Interviewer: The target is a cyclase from Pseudomonadota: MAAYSLLAADAYASDARLFVHHKVKDFKVWQKSYDSFAPEQKKAGVFKKSVYQSVDDANDVTVIHDFHDVEKAKAFATSPQLAEKMSASGLVGKPDIWITKTAEKN

The starting antibody Fv, with heavy (HC) and light (LC) chains each numbered sequentially, is: VH: DVKLVESGGGLVKLGGSLKLSCAASGFTFSKYWMSWVRQTPEKRLELVAVIDKDGSITYYPDTVKGRFTISRDNAQNTLYLQMSSLKSEDTALYYCARLRVEYEFALDYWGQGTTLTVSS VL: DVVMTQTPLSLPVSLGDQASISCRSSQSVVKFNNQILLHWYLQKPGQSPKLLIYKASNRASGVPDRFSGSGSGTDFTLKISRVEAEDLGVYFCSQSVVFPATFGGGTKLEIK

This is the structural model for those sequences.
Amino acid sequence: MAAYSLLAADAYASDARLFVHHKVKDFKVWQKSYDSFAPEQKKAGVFKKSVYQSVDDANDVTVIHDFHDVEKAKAFATSPQLAEKMSASGLVGKPDIWITKTAEKN
Amino acid sequence: DVKLVESGGGLVKLGGSLKLSCAASGFTFSKYWMSWVRQTPEKRLELVAVIDKDGSITYYPDTVKGRFTISRDNAQNTLYLQMSSLKSEDTALYYCARLRVEYEFALDYWGQGTTLTVSS
Amino acid sequence: DVVMTQTPLSLPVSLGDQASISCRSSQSVVKFNNQILLHWYLQKPGQSPKLLIYKASNRASGVPDRFSGSGSGTDFTLKISRVEAEDLGVYFCSQSVVFPATFGGGTKLEIK
């Protein structure tokens, strides 16, 4: 139990989250393009990714990329690979992108 | 005080290989991202490679991707650039530079550079 | 890649003059609302570049207050209120909003 619990906690623990919010023309088309991005995400230090759709609009998409390091998240946010995938994925309008870190407990 | 000293430059034929080194002192090397920047004979500055604190993450512009490899040895406080398949446009003065992520990737200290000349 | 265009290419001045150098980017260098990823470097004759201004308006350590940076979006300006001899050299702007970071072509500040 303890070994699996520690591994599970480490697998989900995050120092930084990169949020991407945008509308897409067609979620299934976007999803195929997004899924092909996995090797580049791994190289950049993304250890977990999550995709959410708005309950009001299936084409209103929020993506979370989890990093163990804020600096890696910042670097990935500038990468042309991320910009390329957003452009090729059929975005509507300009995406919102921001980075958070785990709030500190004193 | 921060000091970065590049070495290993020289004259190399087209298609050749060369490895540059940068000795770092005056700061905790393992706490900083590092980069290589080159200055062409026309004095243009071009980023060549970026590496994170432990070498797990690297970034290259398309102009050098697949030909250049940045690496580091934190025990020896040394940054490296392995170059292969050299082209005439790789002729430049190569700087080692310290990268500040908190300054949004500004390069706050640069070495004096080492010259690579690629001849036909 | 983001193209950075500097004007003028050469700026002759007398010591004590005010100098103004312009940098324009091919796309906005402002990211995450209010994050300005624009930097200035000075390369003095025979020396390597040194960081002068980071994030458009923040002076690097040891940089005198006669240097100031301003601008937003795609248009940025570096001003020197009273040029001194040690300010002569080539000034470069640079963006870090999209990898690879790119540099302007430089502006040479020189004596008339």

Designer: Every structure and binding outcome here is computed, not measured.

Interviewer: Do you estimate that HC Trp33→Ile + LC Phe32→Tyr + LC Phe99→Ile strengthens, weakens or preserves binding?

Designer: Weakens it greatly, by this estimate. HC Trp33 hydrogen-bonds to target Glu71, LC Phe32 lies against target Ile97 and Trp98, and LC Phe99 makes a backbone hydrogen bond with target Thr78. The mutant has no reliable pose, and no substitution can be singled out.

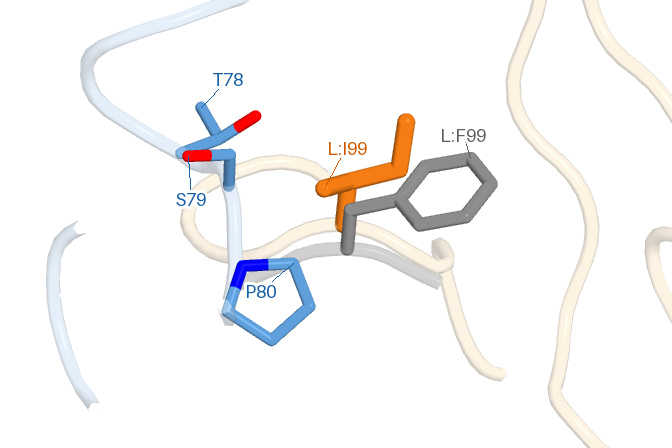
LC Phe99→Ile overlaid near target Thr78 and Pro80, with the old side chain gray, the new orange and the target blue. Only one of the repeated predictions is pictured each time, with dashes for its possible hydrogen bonds; the text goes by what most predictions agree on, which may be fewer bonds.

Interviewer: Up, down or flat for HC Phe105→Gln + LC Phe32→Trp + LC Val98→Ser?

Designer: Far down, in the prediction, with no dependable pose. Glutamine may poorly replace the HC Phe105 ring against target Lys74 and Ala75, but both LC changes could also contribute.

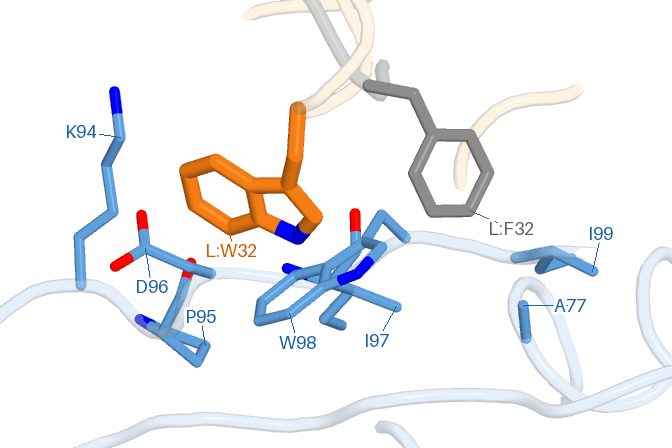
LC Phe32→Trp near target Ile97 and Trp98.

Interviewer: Does HC Asp52→Ile + LC Phe32→Ser + LC Phe99→Trp improve or worsen binding?

Designer: Worsens it sharply, as modelled. Isoleucine cannot keep HC Asp52's salt bridge to target Lys72, and serine offers the target's strand little surface. Without a credible pose, the cause stays open.

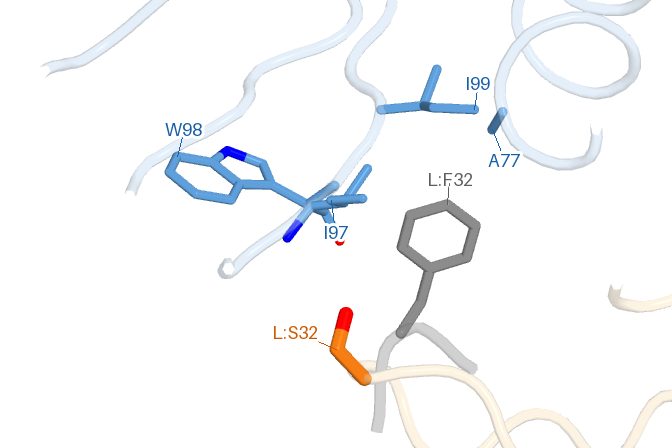
LC Phe32→Ser overlaid near target Ile97 and Trp98.

Interviewer: Might HC Asp52→Asn + HC Tyr59→Phe bind more poorly?

Designer: Yes, much poorer binding is expected. One removes the charge facing target Lys72, the other a hydroxyl from the ring on target Ala75. Both are conservative, yet the placement becomes uncertain.

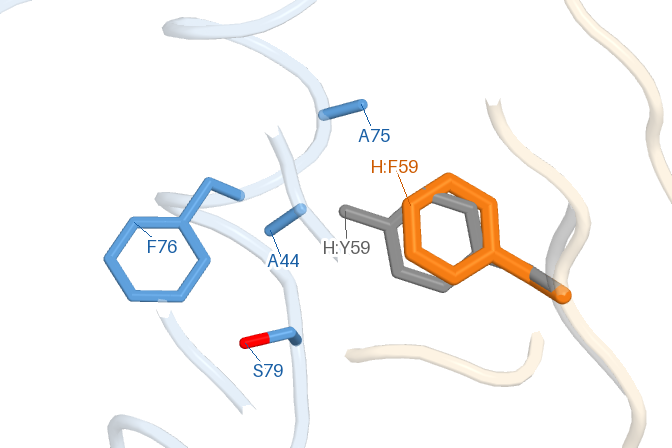
HC Tyr59→Phe overlaid near target Ala75 and Ser79.

Interviewer: Would LC Phe32→Tyr alone be worth keeping?

Designer: Yes, predicted binding improves, making this the incumbent. The CDR-L1 ring shifts from target Ile97 and Trp98 to Lys74, Ala77, Ile97 and Ile99, spanning helix and strand. Neighbouring LC Asn33 gains hydrogen bonds to the backbone of target Ile97 and Ile99 and packs against Trp98, though HC Trp33 leaves target Lys72. Tyrosine seems to seat the loop along the strand.

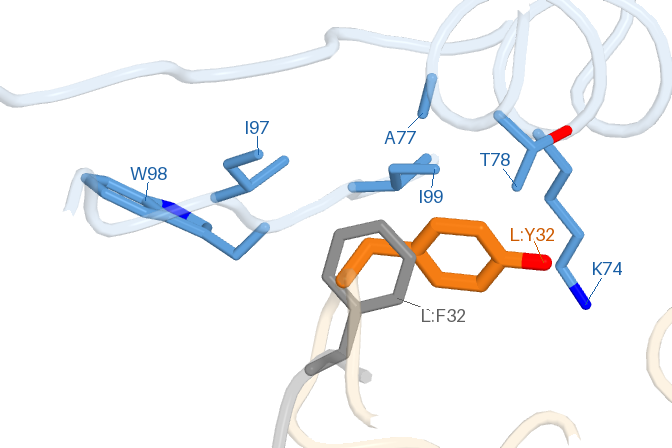
LC Phe32→Tyr among target Lys74, Ala77, Ile97 and Ile99.

Interviewer: What is your estimate for HC Ile57→Leu + LC Phe99→Pro?

Designer: Weaker binding, by this estimate. Leucine keeps target Lys72 and adds Ala44, but proline loses the backbone bond to target Thr78 and most contact with Pro80. Proline lacks a backbone NH, which may explain the decline.

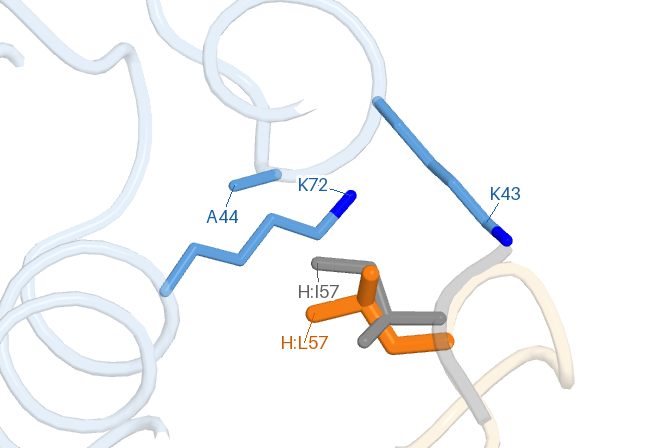
HC Ile57→Leu near target Ala44 and Lys72.

Interviewer: Which way does LC Tyr32→Pro move binding?

Designer: Down, the prediction says. Proline makes no lasting target contact, and LC Asn33 loses its hold on the strand. Regained HC contacts with target Lys72 apparently cannot compensate.

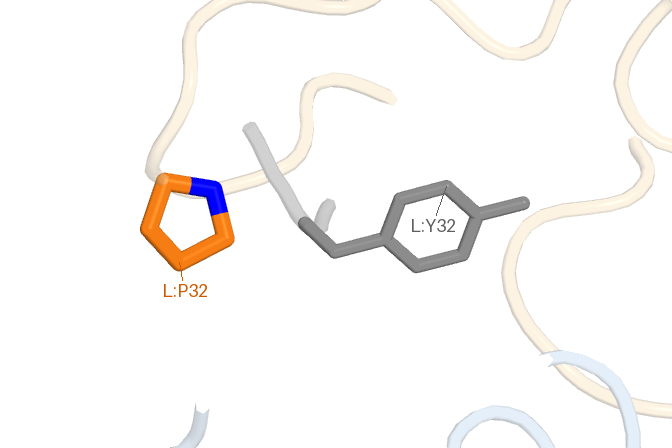
LC Tyr32→Pro, with no target residue close enough to draw.

Interviewer: Is LC Lys31→Leu + LC Val98→Ile an improvement or a setback?

Designer: A predicted improvement, and the new incumbent. Lysine only grazes target Ala77 and Thr78, whereas leucine nestles against both, plausibly suiting their methyl groups. Isoleucine keeps valine's contact with target Pro80. Neither substitution's share is isolated.

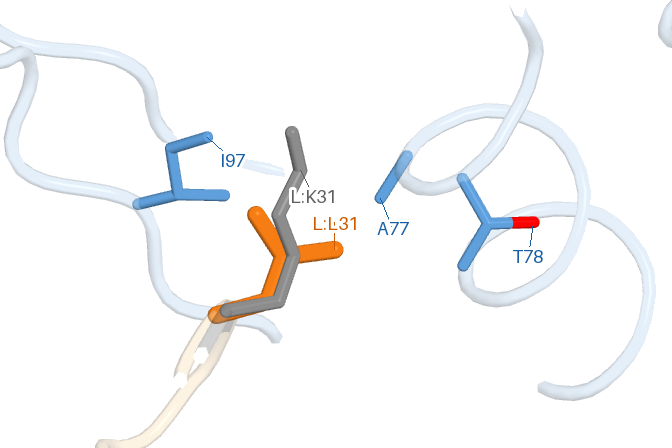
LC Lys31→Leu beside target Ala77 and Thr78.

Interviewer: Should we expect poorer binding from HC Val101→Pro + LC Tyr32→Arg?

Designer: Yes, far poorer is expected. Proline keeps target Glu71 but loses Lys74. Arginine leaves tyrosine's site for target Trp98 and a salt bridge with Asp96, while LC Leu31 loses its packing and LC Asn33 a backbone bond. The new charge pair may pull the loop out of place.

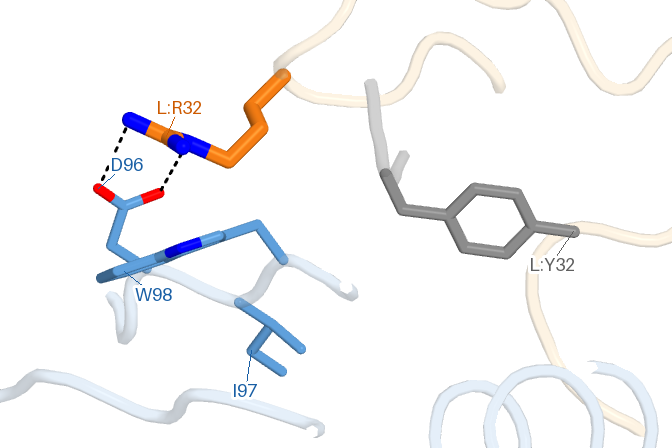
LC Tyr32→Arg near target Asp96 and Trp98.

Interviewer: Is HC Ile57→Val + HC Glu104→Asp + HC Phe105→Asp worth adopting?

Designer: No, predicted binding falls steeply and no clear pose emerges. All three shorten contacting side chains. In CDR-H3, aspartate may not match HC Glu104's salt bridge to target Lys74, and the ring beside that lysine disappears.

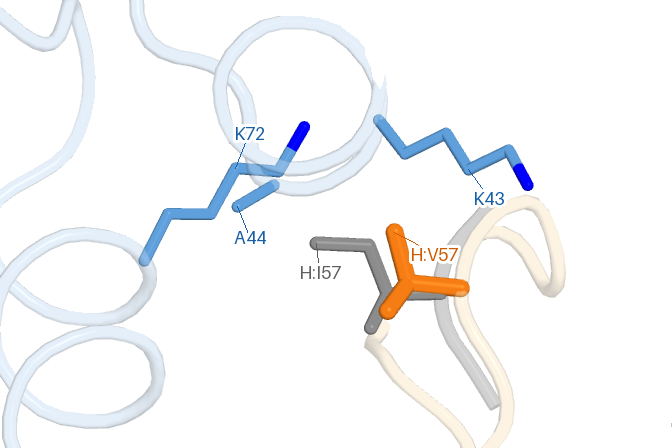
HC Ile57→Val overlaid near target Ala44 and Lys72.

Interviewer: Would HC Gly55→Ser + LC Val29→Leu + LC Leu37→Phe strengthen, weaken or preserve binding?

Designer: Strengthen it, by this estimate, so this becomes the incumbent. HC 55 and LC 29 make no consistent target contact before or after, and LC 37 still just brushes target Thr78. HC contacts with target Ala44 and Ala75 even drop away. The contacts don't explain this gain.

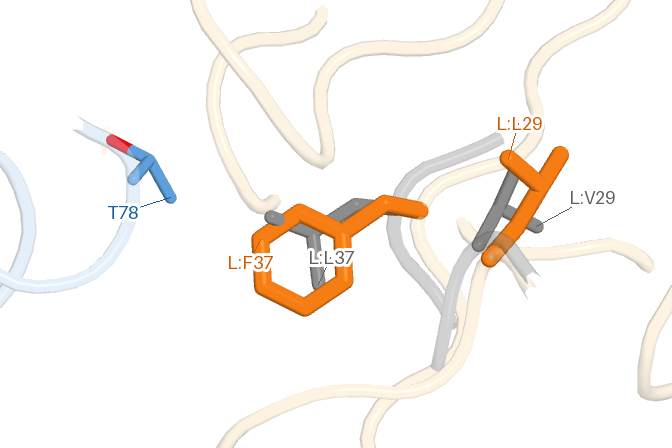
LC Leu37→Phe and LC Val29→Leu, with target Thr78.

Interviewer: Up, down or flat with HC Ser56→Leu + LC Tyr32→Met?

Designer: Far down, as computed. Leucine forfeits serine's hydrogen bond to target Lys72. Methionine keeps much of tyrosine's packing but misses target Ile97, and LC Leu31 comes off the helix. A flexible chain may brace the loop less well, though either substitution could be responsible.

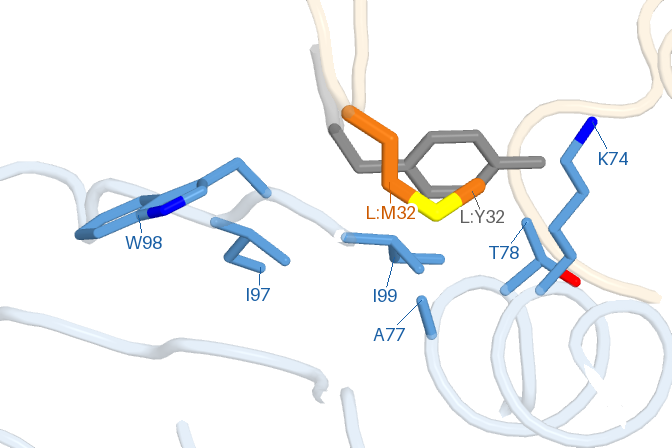
LC Tyr32→Met among target Lys74, Ala77 and Ile99.

Interviewer: Does HC Val101→Gln + LC Tyr32→Phe + LC Ile98→Ser help or hurt?

Designer: It is predicted to hurt badly, leaving no trustworthy pose. Polar residues replace the nonpolar ones on target Glu71, Lys74 and Pro80, and LC 32 loses its hydroxyl. These effects cannot be separated.

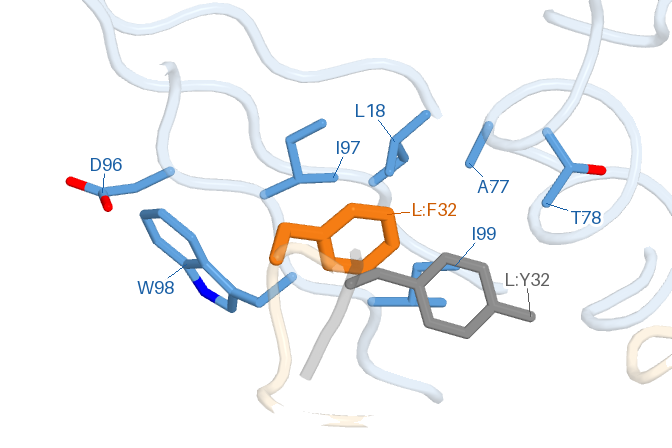
LC Tyr32→Phe overlaid near target Ala77, Ile97 and Ile99.

Interviewer: Might HC Asp52→Ile + HC Ile57→Leu + LC Ile98→Val bind less well?

Designer: No, similar binding is predicted, and the incumbent stays. HC Asp52 hardly reaches target Lys72 by now, so its charge seems dispensable. The other two swaps preserve packing on target Lys72 and Pro80, although HC Ser56 loses its hydrogen bond.

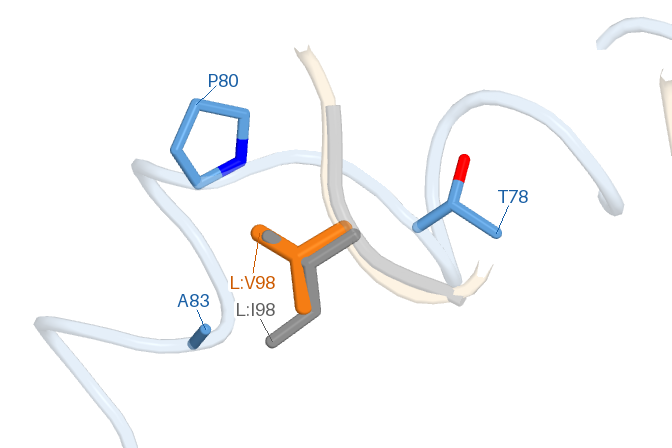
LC Ile98→Val near target Pro80.

Interviewer: Would you keep LC Tyr32→Phe + LC Phe99→Leu?

Designer: No, modelled binding declines heavily. Phenylalanine retains tyrosine's packing partners and adds a backbone bond to target Ile97, while leucine keeps the bond to Thr78. However, LC Asn33 loses target Trp98 and Ile99, and LC Leu31 loses Thr78. The hydroxyl may help position these neighbours, but leucine could contribute too.

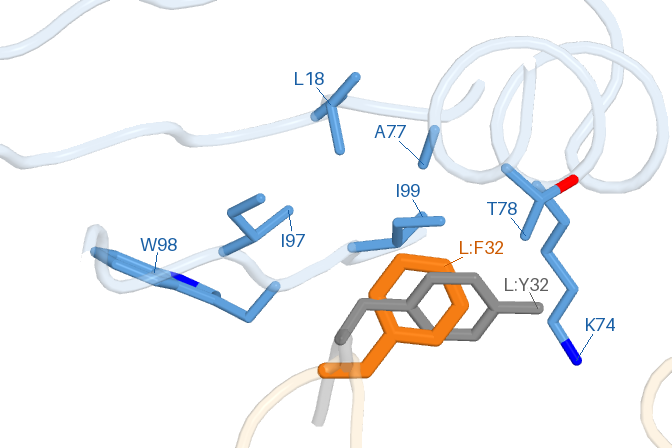
LC Tyr32→Phe among target Lys74, Ala77, Ile97 and Ile99.

Interviewer: What is your best estimate for HC Trp33→His?

Designer: Greatly weakened binding, by this estimate, with no convincing pose. This CDR-H1 tryptophan hydrogen-bonds to target Glu71 and covers both it and Ala75. Histidine can donate a hydrogen bond too, so the larger ring's reach and surface probably matter.

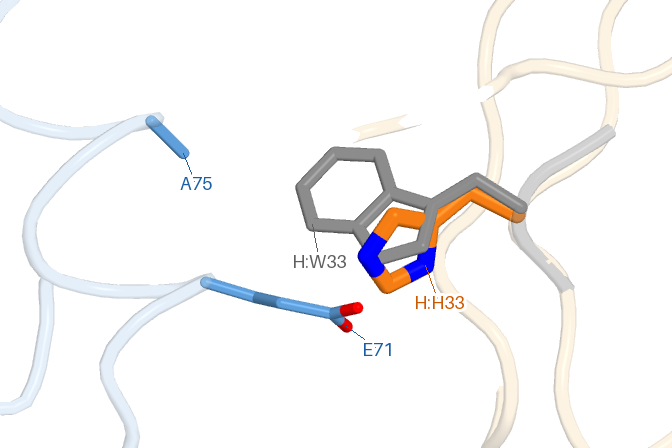
HC Trp33→His overlaid near target Glu71 and Ala75.

Interviewer: Where does HC Tyr59→Asn + HC Phe105→Arg send binding?

Designer: Far down, in the prediction, and the pose is unresolved. HC Tyr59 only skims the target, whereas HC Phe105 rests on target Lys74. Arginine might repel that lysine, though losing either ring could matter.

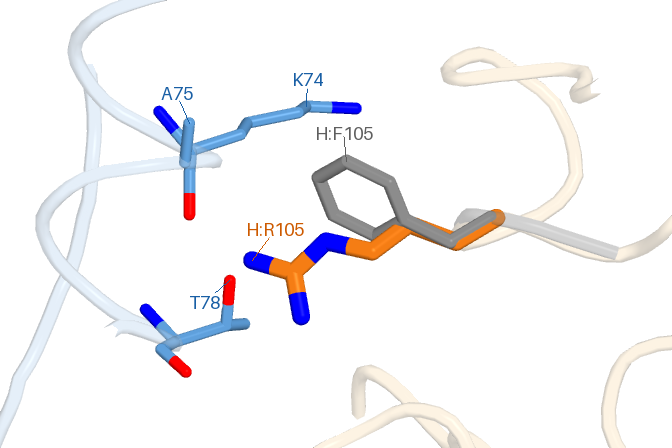
HC Phe105→Arg overlaid near target Lys74 and Ala75.

Interviewer: Does LC Tyr32→Arg + LC Ile98→Tyr improve or worsen binding?

Designer: Worsens it greatly, as modelled. Arginine again pairs with target Asp96, with the same losses at LC Leu31 and Asn33, which suggests it displaces the loop. Tyrosine at LC 98 gives up target Pro80 and scarcely meets Thr78.

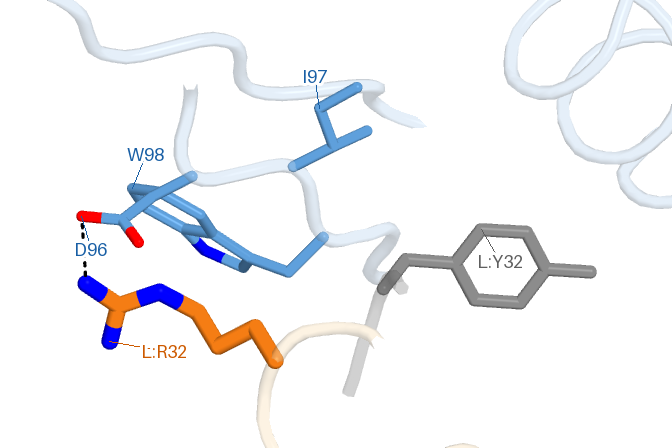
LC Tyr32→Arg beside target Asp96 and Trp98.

Interviewer: Which design comes out best overall?

Designer: The incumbent, carrying HC Gly55→Ser + LC Val29→Leu + LC Lys31→Leu + LC Phe32→Tyr + LC Leu37→Phe + LC Val98→Ile. It has a confidently modelled interface and is predicted to bind far better than the start: VH: DVKLVESGGGLVKLGGSLKLSCAASGFTFSKYWMSWVRQTPEKRLELVAVIDKDSSITYYPDTVKGRFTISRDNAQNTLYLQMSSLKSEDTALYYCARLRVEYEFALDYWGQGTTLTVSS VL: DVVMTQTPLSLPVSLGDQASISCRSSQSLVLYNNQIFLHWYLQKPGQSPKLLIYKASNRASGVPDRFSGSGSGTDFTLKISRVEAEDLGVYFCSQSVIFPATFGGGTKLEIK

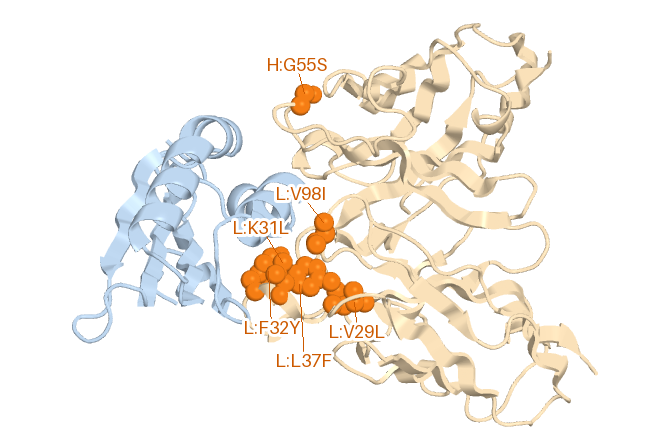
The final complex, target pale blue and binder pale orange, with changed side chains as orange spheres.

Interviewer: What does this target want from a binder?

Designer: The predictions favor gripping the helix around target Lys74 together with the strand from Ile97 to Ile99. Tyrosine at LC 32 spans the two, LC Asn33 hydrogen-bonds to the strand's backbone, and LC Leu31 covers target Ala77 and Thr78. A small branched hydrophobe at LC 98 suits target Pro80, beside LC Phe99's backbone bond to Thr78.

On the heavy chain, the clearest preference is tryptophan at 33, against target Glu71 and Ala75. The best design also pairs HC Lys53 with target Glu71, and surrounds target Lys74 with HC Glu104's charge and nonpolar HC Val101 and Phe105, though these are never tested singly. HC 52 and 57 appear more tolerant.

The predictions argue against shrinking HC Trp33 or replacing LC Tyr32, even for a new salt bridge. Less certainly, they disfavor proline at LC 99 and polar or charged residues at HC 105.